User: The target is a DUF4488 domain-containing protein from Parabacteroides: MKTILLLPVLSLWLLLATQAHAQVYHLHLSDNTCRITECVDTPQGVKPLGQTWKGNTFHDRFTLDFDRAIFTWEKEGKETYANKIINHTAKYAHHSFSTEQITANLTINSHRAVLQLIHFQNGQWIQVTYFCEIGN

The starting nanobody, numbered sequentially like the target, is: EVQLVESGGGLVQPGGSLRLSCAASGYTSSINPMGWYRQAPGKGREFVAAIFWSGSTQYADSVKGRFTISRDNSKNTVYLQMNSLRAEDTAVYYCAALLNYDNIRSYWGQGTQVTVSS

Modelled complex:
């Protein structure tokens, strides 16, 4: 455990942190590449265990609005996908959530984040991993 | 534990129509999407069509304009209306269902034969 705060300060900080779990994150890419992984059907479910390669990005931006439960995905300044966030859970700096067509994991480290999206396209699930910076 | 039962396959002349049905039972509260795949002899399995809970659809290019997927959400049943059938549509058609509650899982029916022959 990294922090041993005085009881009054720790209690208040923990209460504020727990009451404010739902947040809005604005993500933009750290660079112009992503990782693309084919998913395969296994007895334990659909897993990103297939071939992996480097993909190009299109200045992607993501807005993860957990307060309003809205996921927004823009490519080249244009909204290409927006949908309701469902099944959201958060534990420390990790968020798991879904939309109708996407299963996602967000891992936050300081001003950076890794966003993994698994989505269904033309009969196949693929995972795309984006390396992001958290914006204002 | 999802069970899928396909029906509606058969023999039909070119230009004819068939309607496939797929009923899902068991733990079905989060099936999204449901869809159809097909496999002809000596070929790999090919995506045909899928439908999401919202009604959004995806189709393979080879069937666009001829096949229509639809869903009766009250019965967890998906239909594939196949019109203007061609010999190349001959295949075993498999219903598929995905559950998105803990992780993504695929469930498959036993398949129903569609034969298009004059």
């Amino acid at each position: 455990m990294k922090t041993i705060l005085l009881l009054p300060v720790l209690s208040l900080w923990l209460l504020l942190a727990t009451q404010a779990h739902a947040q809005v994150y604005h993500l933009h890419l750290s660079d112009n590449t992503c990782r693309i992984t084919e998913c395969v059907d296994t007895p334990q479910g659909v897993k990103p265990l297939g071939q992996t390669w480097k993909g190009n990005t299109f200045h992607d931006r993501f807005t993860l609005d957990f307060d309003r439960a809205i996921f927004t995905w823009e490519k080249e300044g244009k909204e290409t996908y927006a949908n309701k966030i469902i099944n959201h859970t958060a534990k420390y700096a990790h968020h798991s959530f879904s939309t109708e067509q996407i299963t996602a994991n967000l891992t936050i480290n300081s001003h950076r984040a890794v966003l993994q999206l698994i989505h269904f396209q033309n009969g196949q699930w693929i995972q795309v991993t984006y390396f992001c910076e958290i914006g204002n | 534990e999802v069970q899928l039962v396909e029906s509606g396959g058969g023999l039909v002349q070119p230009g004819g129509s068939l309607r496939l049905s797929c009923a899902a039972s068991g733990y079905t509260s989060s099936i999204n999407p449901m869809g159809w795949y097909r496999q002809a002899p000596g070929k790999g399995r090919e995506f045909v069509a899928a439908i999401f809970w919202s009604g959004s659809t995806q189709y393979a290019d080879s069937v666009k304009g001829r096949f229509t997927i639809s869903r009766d959400n009250s019965k967890n049943t998906v239909y594939l209306q196949m019109n203007s059938l061609r010999a190349e549509d001959t295949a075993v058609y498999y219903c598929a269902a995905l559950l998105n509650y803990d992780n993504i899982r695929s469930y498959w029916g036993q398949g129903t034969q569609v034969t298009v022959s004059s």

Advisor: All structures and outcomes discussed here are computed, and none has been measured.

User: In round one, what happens with nanobody substitutions Arg105 to Glu and Ser106 to Ala, in CDR3?

Advisor: The pair ranks far lower than the start, which remains the baseline. Arg105 grazes target Gly45, and Ser106 hydrogen-bonds to target Asp41. The variant has no reliable pose, but removing a hydroxyl and adding negative charge near that aspartate plausibly hurts.

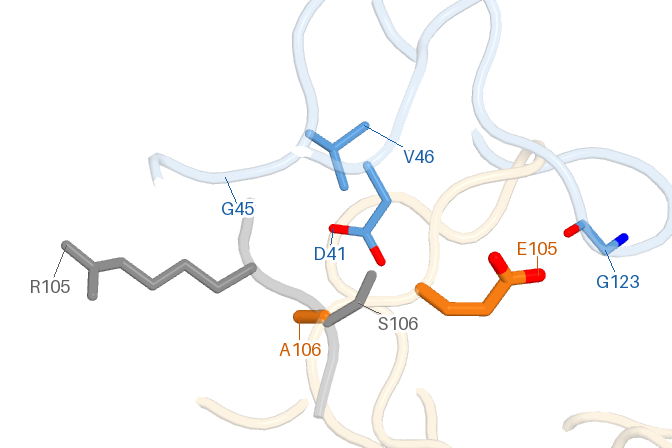
Arg105 to Glu and Ser106 to Ala are overlaid on the earlier pose, old side chains gray, new ones orange, and target Asp41, Gly45, Val46 and Gly123 blue. Only one of the repeated predictions is pictured each time, with dashes for its possible hydrogen bonds; the text follows the consensus of the predictions, so the two can differ.

User: What about Phe52 to Ile and Ser54 to Thr, in CDR2?

Advisor: They underperform badly in silico and are dropped. Phe52 lies against target Glu100, Gln101 and Phe120, while Ser54 hydrogen-bonds to that glutamate. Branched replacements may fit poorly, though the variant cannot be placed confidently.

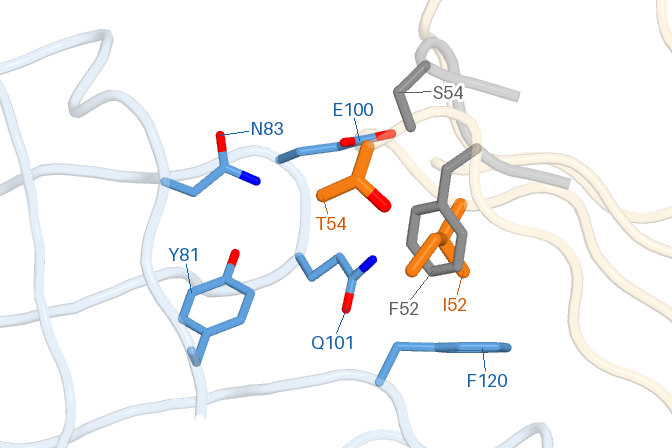
Phe52 to Ile and Ser54 to Thr are overlaid on the earlier pose near target Glu100, Gln101 and Phe120.

User: And Leu98 to Met with Asp102 to Asn, in CDR3?

Advisor: This ranks higher and becomes the baseline. Leu98 touches target Phe120 and Trp125; methionine keeps the latter. Position 102, previously without steady contact, brushes target Thr103, and binder Asn103 gains a hydrogen bond to target Lys47. Either substitution could be responsible.

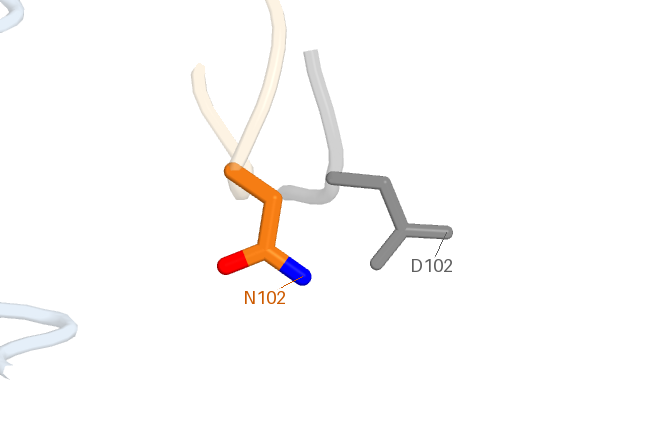
Asp102 to Asn is shown, with no target residue close enough to draw.

User: What does Ser106 to Lys do?

Advisor: It ranks about level, so serine stays. Lysine trades the hydrogen bond to target Asp41 for a salt bridge and rests against target Val46. The cost of restraining a long, flexible side chain may offset those contacts.

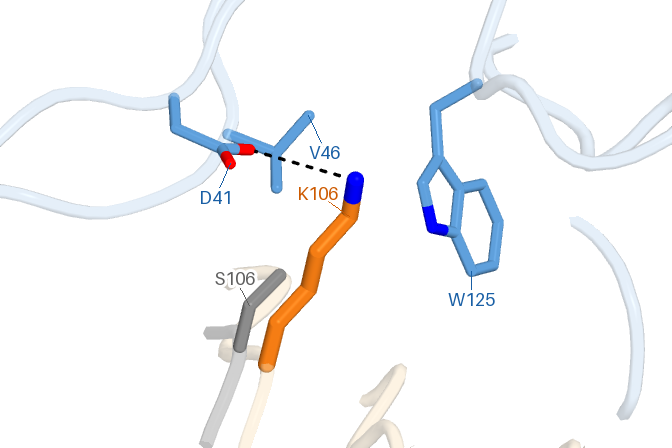
Ser106 to Lys appears beside target Asp41, Val46 and Trp125.

User: How about Met98 to Asp and Ile104 to Pro, in CDR3?

Advisor: They are predicted to destabilize the complex greatly and are discarded. Ile104 pairs its backbone with target Val46 and nestles among target Val46, Thr103, Ile118 and Trp125. In the shifted pose, proline meets only target Gly45, and Asp98 scarcely reaches the tryptophan that methionine touched. This largely nonpolar patch probably suits neither a charge nor a constrained backbone.

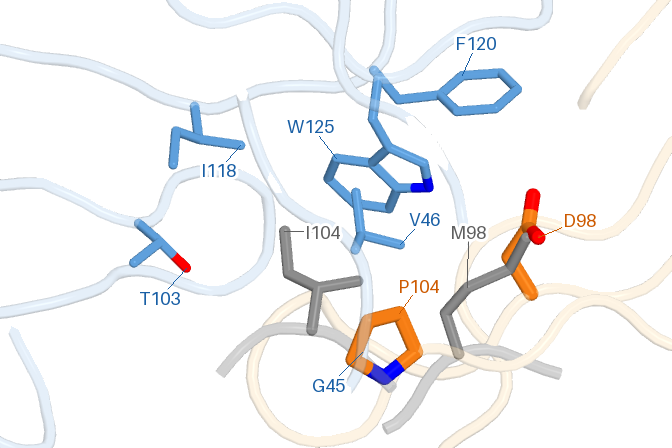
Met98 to Asp and Ile104 to Pro appear with target Gly45, Val46, Ile118 and Trp125.

User: What follows from Ala50 to Lys and Phe52 to Val, in CDR2?

Advisor: The variant comes out far behind in the prediction and is set aside. Both original residues touch target Phe120. No dependable pose emerges, but lysine may crowd that ring, and valine offers less packing surface than phenylalanine.

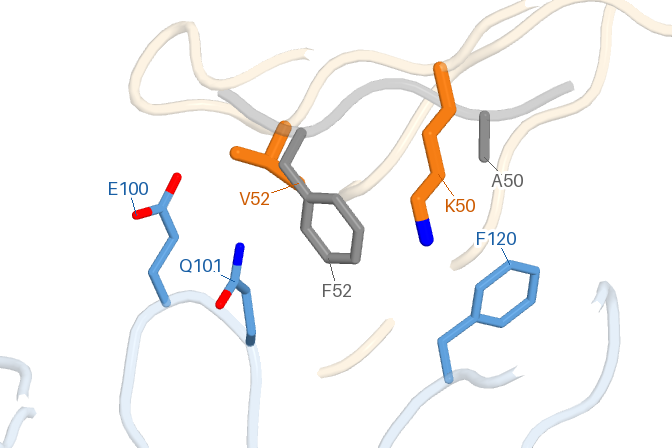
Ala50 to Lys and Phe52 to Val are drawn with target Glu100, Gln101 and Phe120.

User: And Pro33 to Ile, in CDR1, with Ser106 to Lys?

Advisor: This outperforms the baseline in silico, and both carry forward. Like proline, Ile33 contacts target Phe120 and Trp125, while Lys106 again forms a salt bridge with target Asp41. Since lysine alone is neutral, isoleucine likely makes the difference, perhaps by fitting the aromatic rings better.

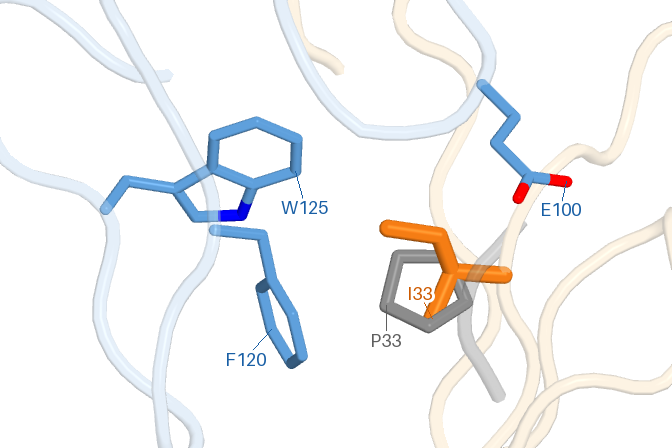
Pro33 to Ile is shown near target Glu100, Phe120 and Trp125.

User: What about Ile104 to Pro alone?

Advisor: It is computed to be strongly unfavorable, so isoleucine stays. Proline still touches target Val46 and Trp125 but loses target Thr103, Ile118 and the backbone bond to Val46. Its ring, which restricts the backbone and removes the amide hydrogen, may distort the loop.

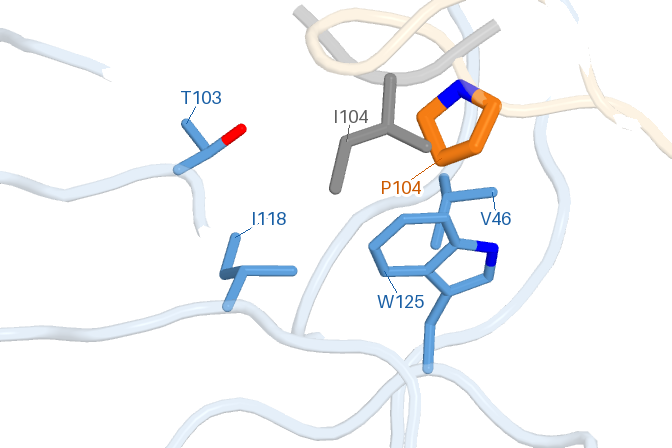
Ile104 to Pro appears among target Val46, Thr103, Ile118 and Trp125.

User: Suppose Ile104 to Pro comes with Trp53 to Ser in CDR2 and Leu99 to Ser in CDR3?

Advisor: The trio ranks lower and is not kept. Position 53 skims target Glu100 either way, and position 99 gains only a faint contact with target Trp125. Pro104 retains the backbone bond to target Val46 here, so losing that bond cannot explain every proline result.

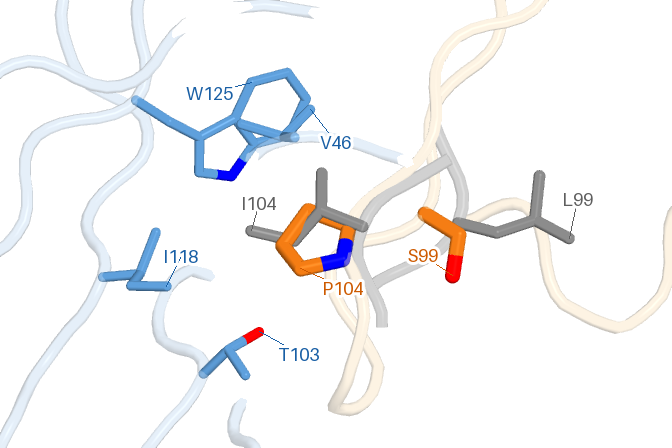
Ile104 to Pro and Leu99 to Ser are shown with target Val46, Thr103, Ile118 and Trp125.

User: How do Asn103 to Gln and Arg105 to Gly fare in CDR3?

Advisor: They underperform severely in silico, leaving the baseline unchanged. Hydrogen bonds from Asn103 to target Lys47 and from Arg105 to the backbone of target Pro43 and Gln44 disappear, and the pose moves. Glycine may also loosen the loop.

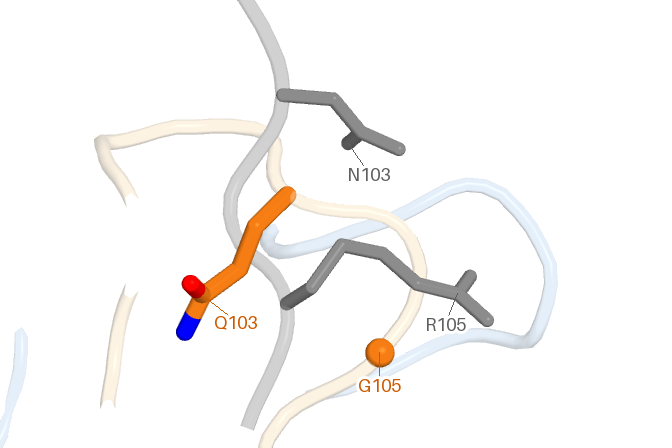
Asn103 to Gln and Arg105 to Gly are shown with the old binder overlaid on the new pose and no target residue near enough to draw.

User: What about Ile33 to Val, Ser54 to Thr and Tyr101 to Ser, one per CDR?

Advisor: They rank far lower and are dropped. The shorter Val33 loses target Phe120 and Trp125, and Thr54 touches target Glu100 without serine's hydrogen bonds. Position 101 exchanges packing against target Asn87 for a backbone bond to target Thr103. Any of these losses could matter.

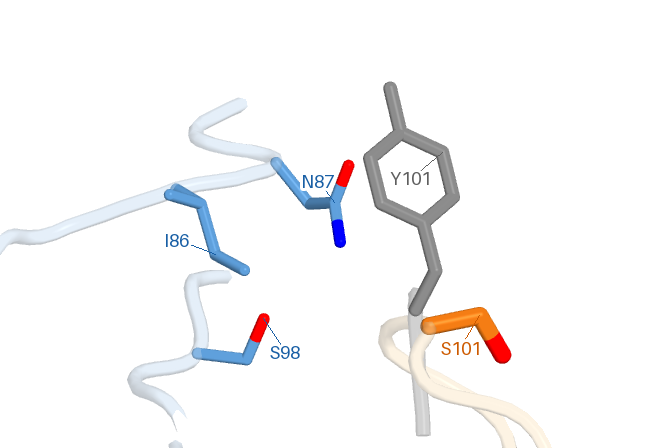
Tyr101 to Ser is drawn beside target Ile86, Asn87 and Ser98.

User: And Trp53 to Ser with CDR3's Asn100 to Val and Asn103 to Thr?

Advisor: This round comes out ahead in the prediction and sets the new baseline. Ser53 hydrogen-bonds to target Glu100, which tryptophan only grazed. Val100 gives up asparagine's hydrogen bonds and lies against target Glu100 and Trp125, while Thr103 loses the bond to target Lys47. The new bonding and packing may outweigh the losses, but no substitution is isolated.

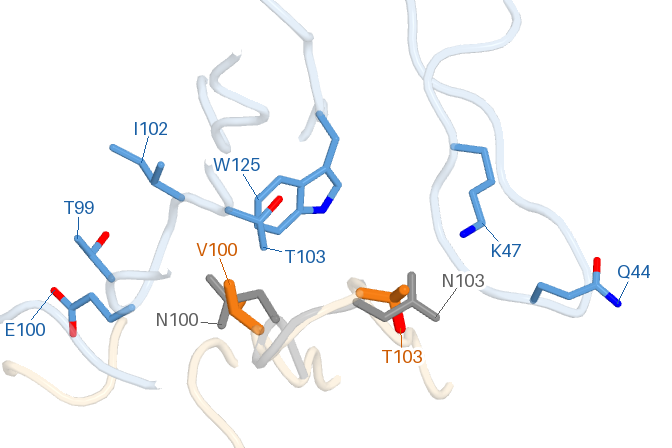
Asn100 to Val and Asn103 to Thr appear with target Gln44, Lys47, Glu100 and Trp125.

User: What do Ser54 to Asn and Val100 to Gln do?

Advisor: They are computed to be unfavorable, and neither stays. Position 54 keeps its backbone bond to target Glu100 but loses the side-chain one. Gln100 bonds to target Thr103 but leaves the glutamate, suggesting that the grip on target Glu100 matters more.

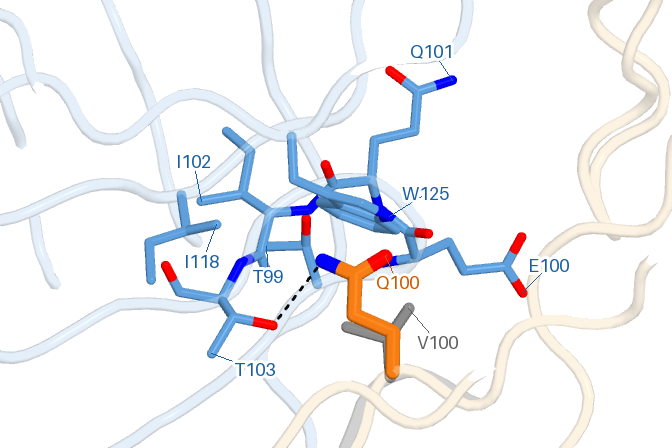
Val100 to Gln is shown near target Glu100, Thr103 and Trp125.

User: How about Ile104 to Val?

Advisor: The prediction is essentially unchanged, and isoleucine remains. Valine loses target Thr103 and Ile118 but preserves the backbone bond to target Val46 and packing against that valine and target Trp125. The lost contacts therefore seem dispensable.

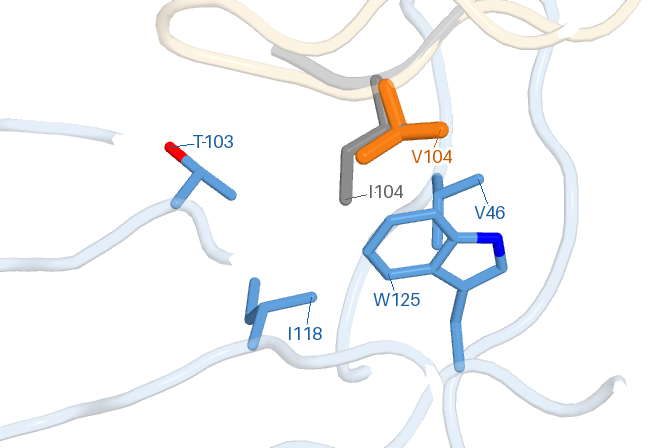
Ile104 to Val appears among target Val46, Thr103, Ile118 and Trp125.

User: And Tyr101 to Leu with Ile104 to Thr?

Advisor: The pair falls far behind in the prediction and is discarded. Tyr101 touches target Asn87 and bonds through its backbone to target Ser98. The variant has no trustworthy pose; threonine's hydroxyl may suit the nonpolar patch poorly, though leucine could contribute.

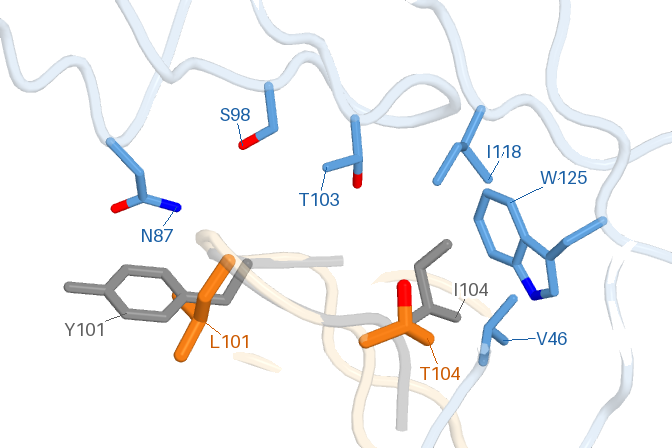
Tyr101 to Leu and Ile104 to Thr are drawn with target Val46, Asn87, Ser98 and Trp125.

User: What does Tyr101 to Arg do?

Advisor: It is predicted to stabilize the complex and is kept. Arginine still rests against target Asn87, while its backbone bond moves from target Ser98 to Thr103. No salt bridge appears, and the contacts do not clearly explain the gain.

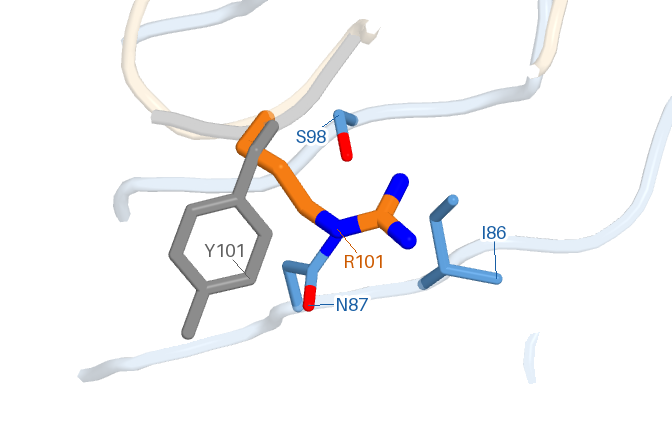
Tyr101 to Arg appears beside target Ile86, Asn87 and Ser98.

User: Which design is best overall?

Advisor: The last baseline ranks far higher than the start, with a confidently predicted interface. It carries Ile33, Ser53, Met98, Val100, Arg101, Asn102, Thr103 and Lys106: EVQLVESGGGLVQPGGSLRLSCAASGYTSSINIMGWYRQAPGKGREFVAAIFSSGSTQYADSVKGRFTISRDNSKNTVYLQMNSLRAEDTAVYYCAAMLVRNTIRKYWGQGTQVTVSS

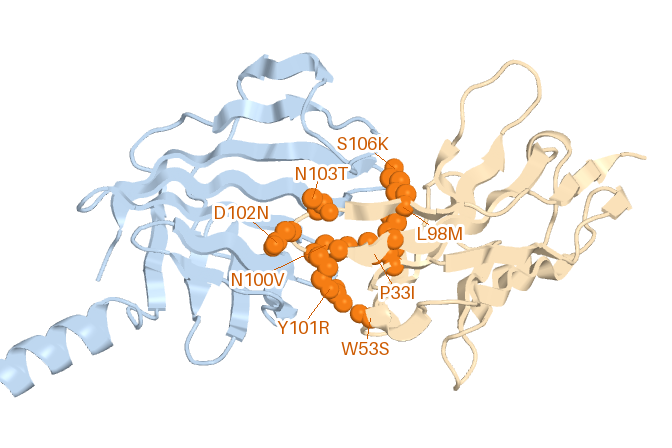
The final complex shows the target in pale blue, the binder in pale orange and the substituted side chains as orange spheres.

User: What does this target want from a binder?

Advisor: The predictions favor nonpolar cover for target Phe120 and Trp125, supplied by binder Ile33, Met98 and Val100, a small Ala50 and an aromatic Phe52. At binder position 104 they favor isoleucine or valine, backbone-paired with target Val46. Framework Tyr37 and Phe47 also meet target Gly123, but are untested.

Around that core, they favor serines at binder positions 53 and 54 to hydrogen-bond with target Glu100, arginine at 101, and serine or lysine at 106 facing target Asp41.

They disfavor proline at binder position 104. Judging only from combined substitutions, they also discourage lysine at 50, aspartate at 98, threonine at 104, shrinking Ile33 or Phe52, enlarging Ser54 and replacing Arg105.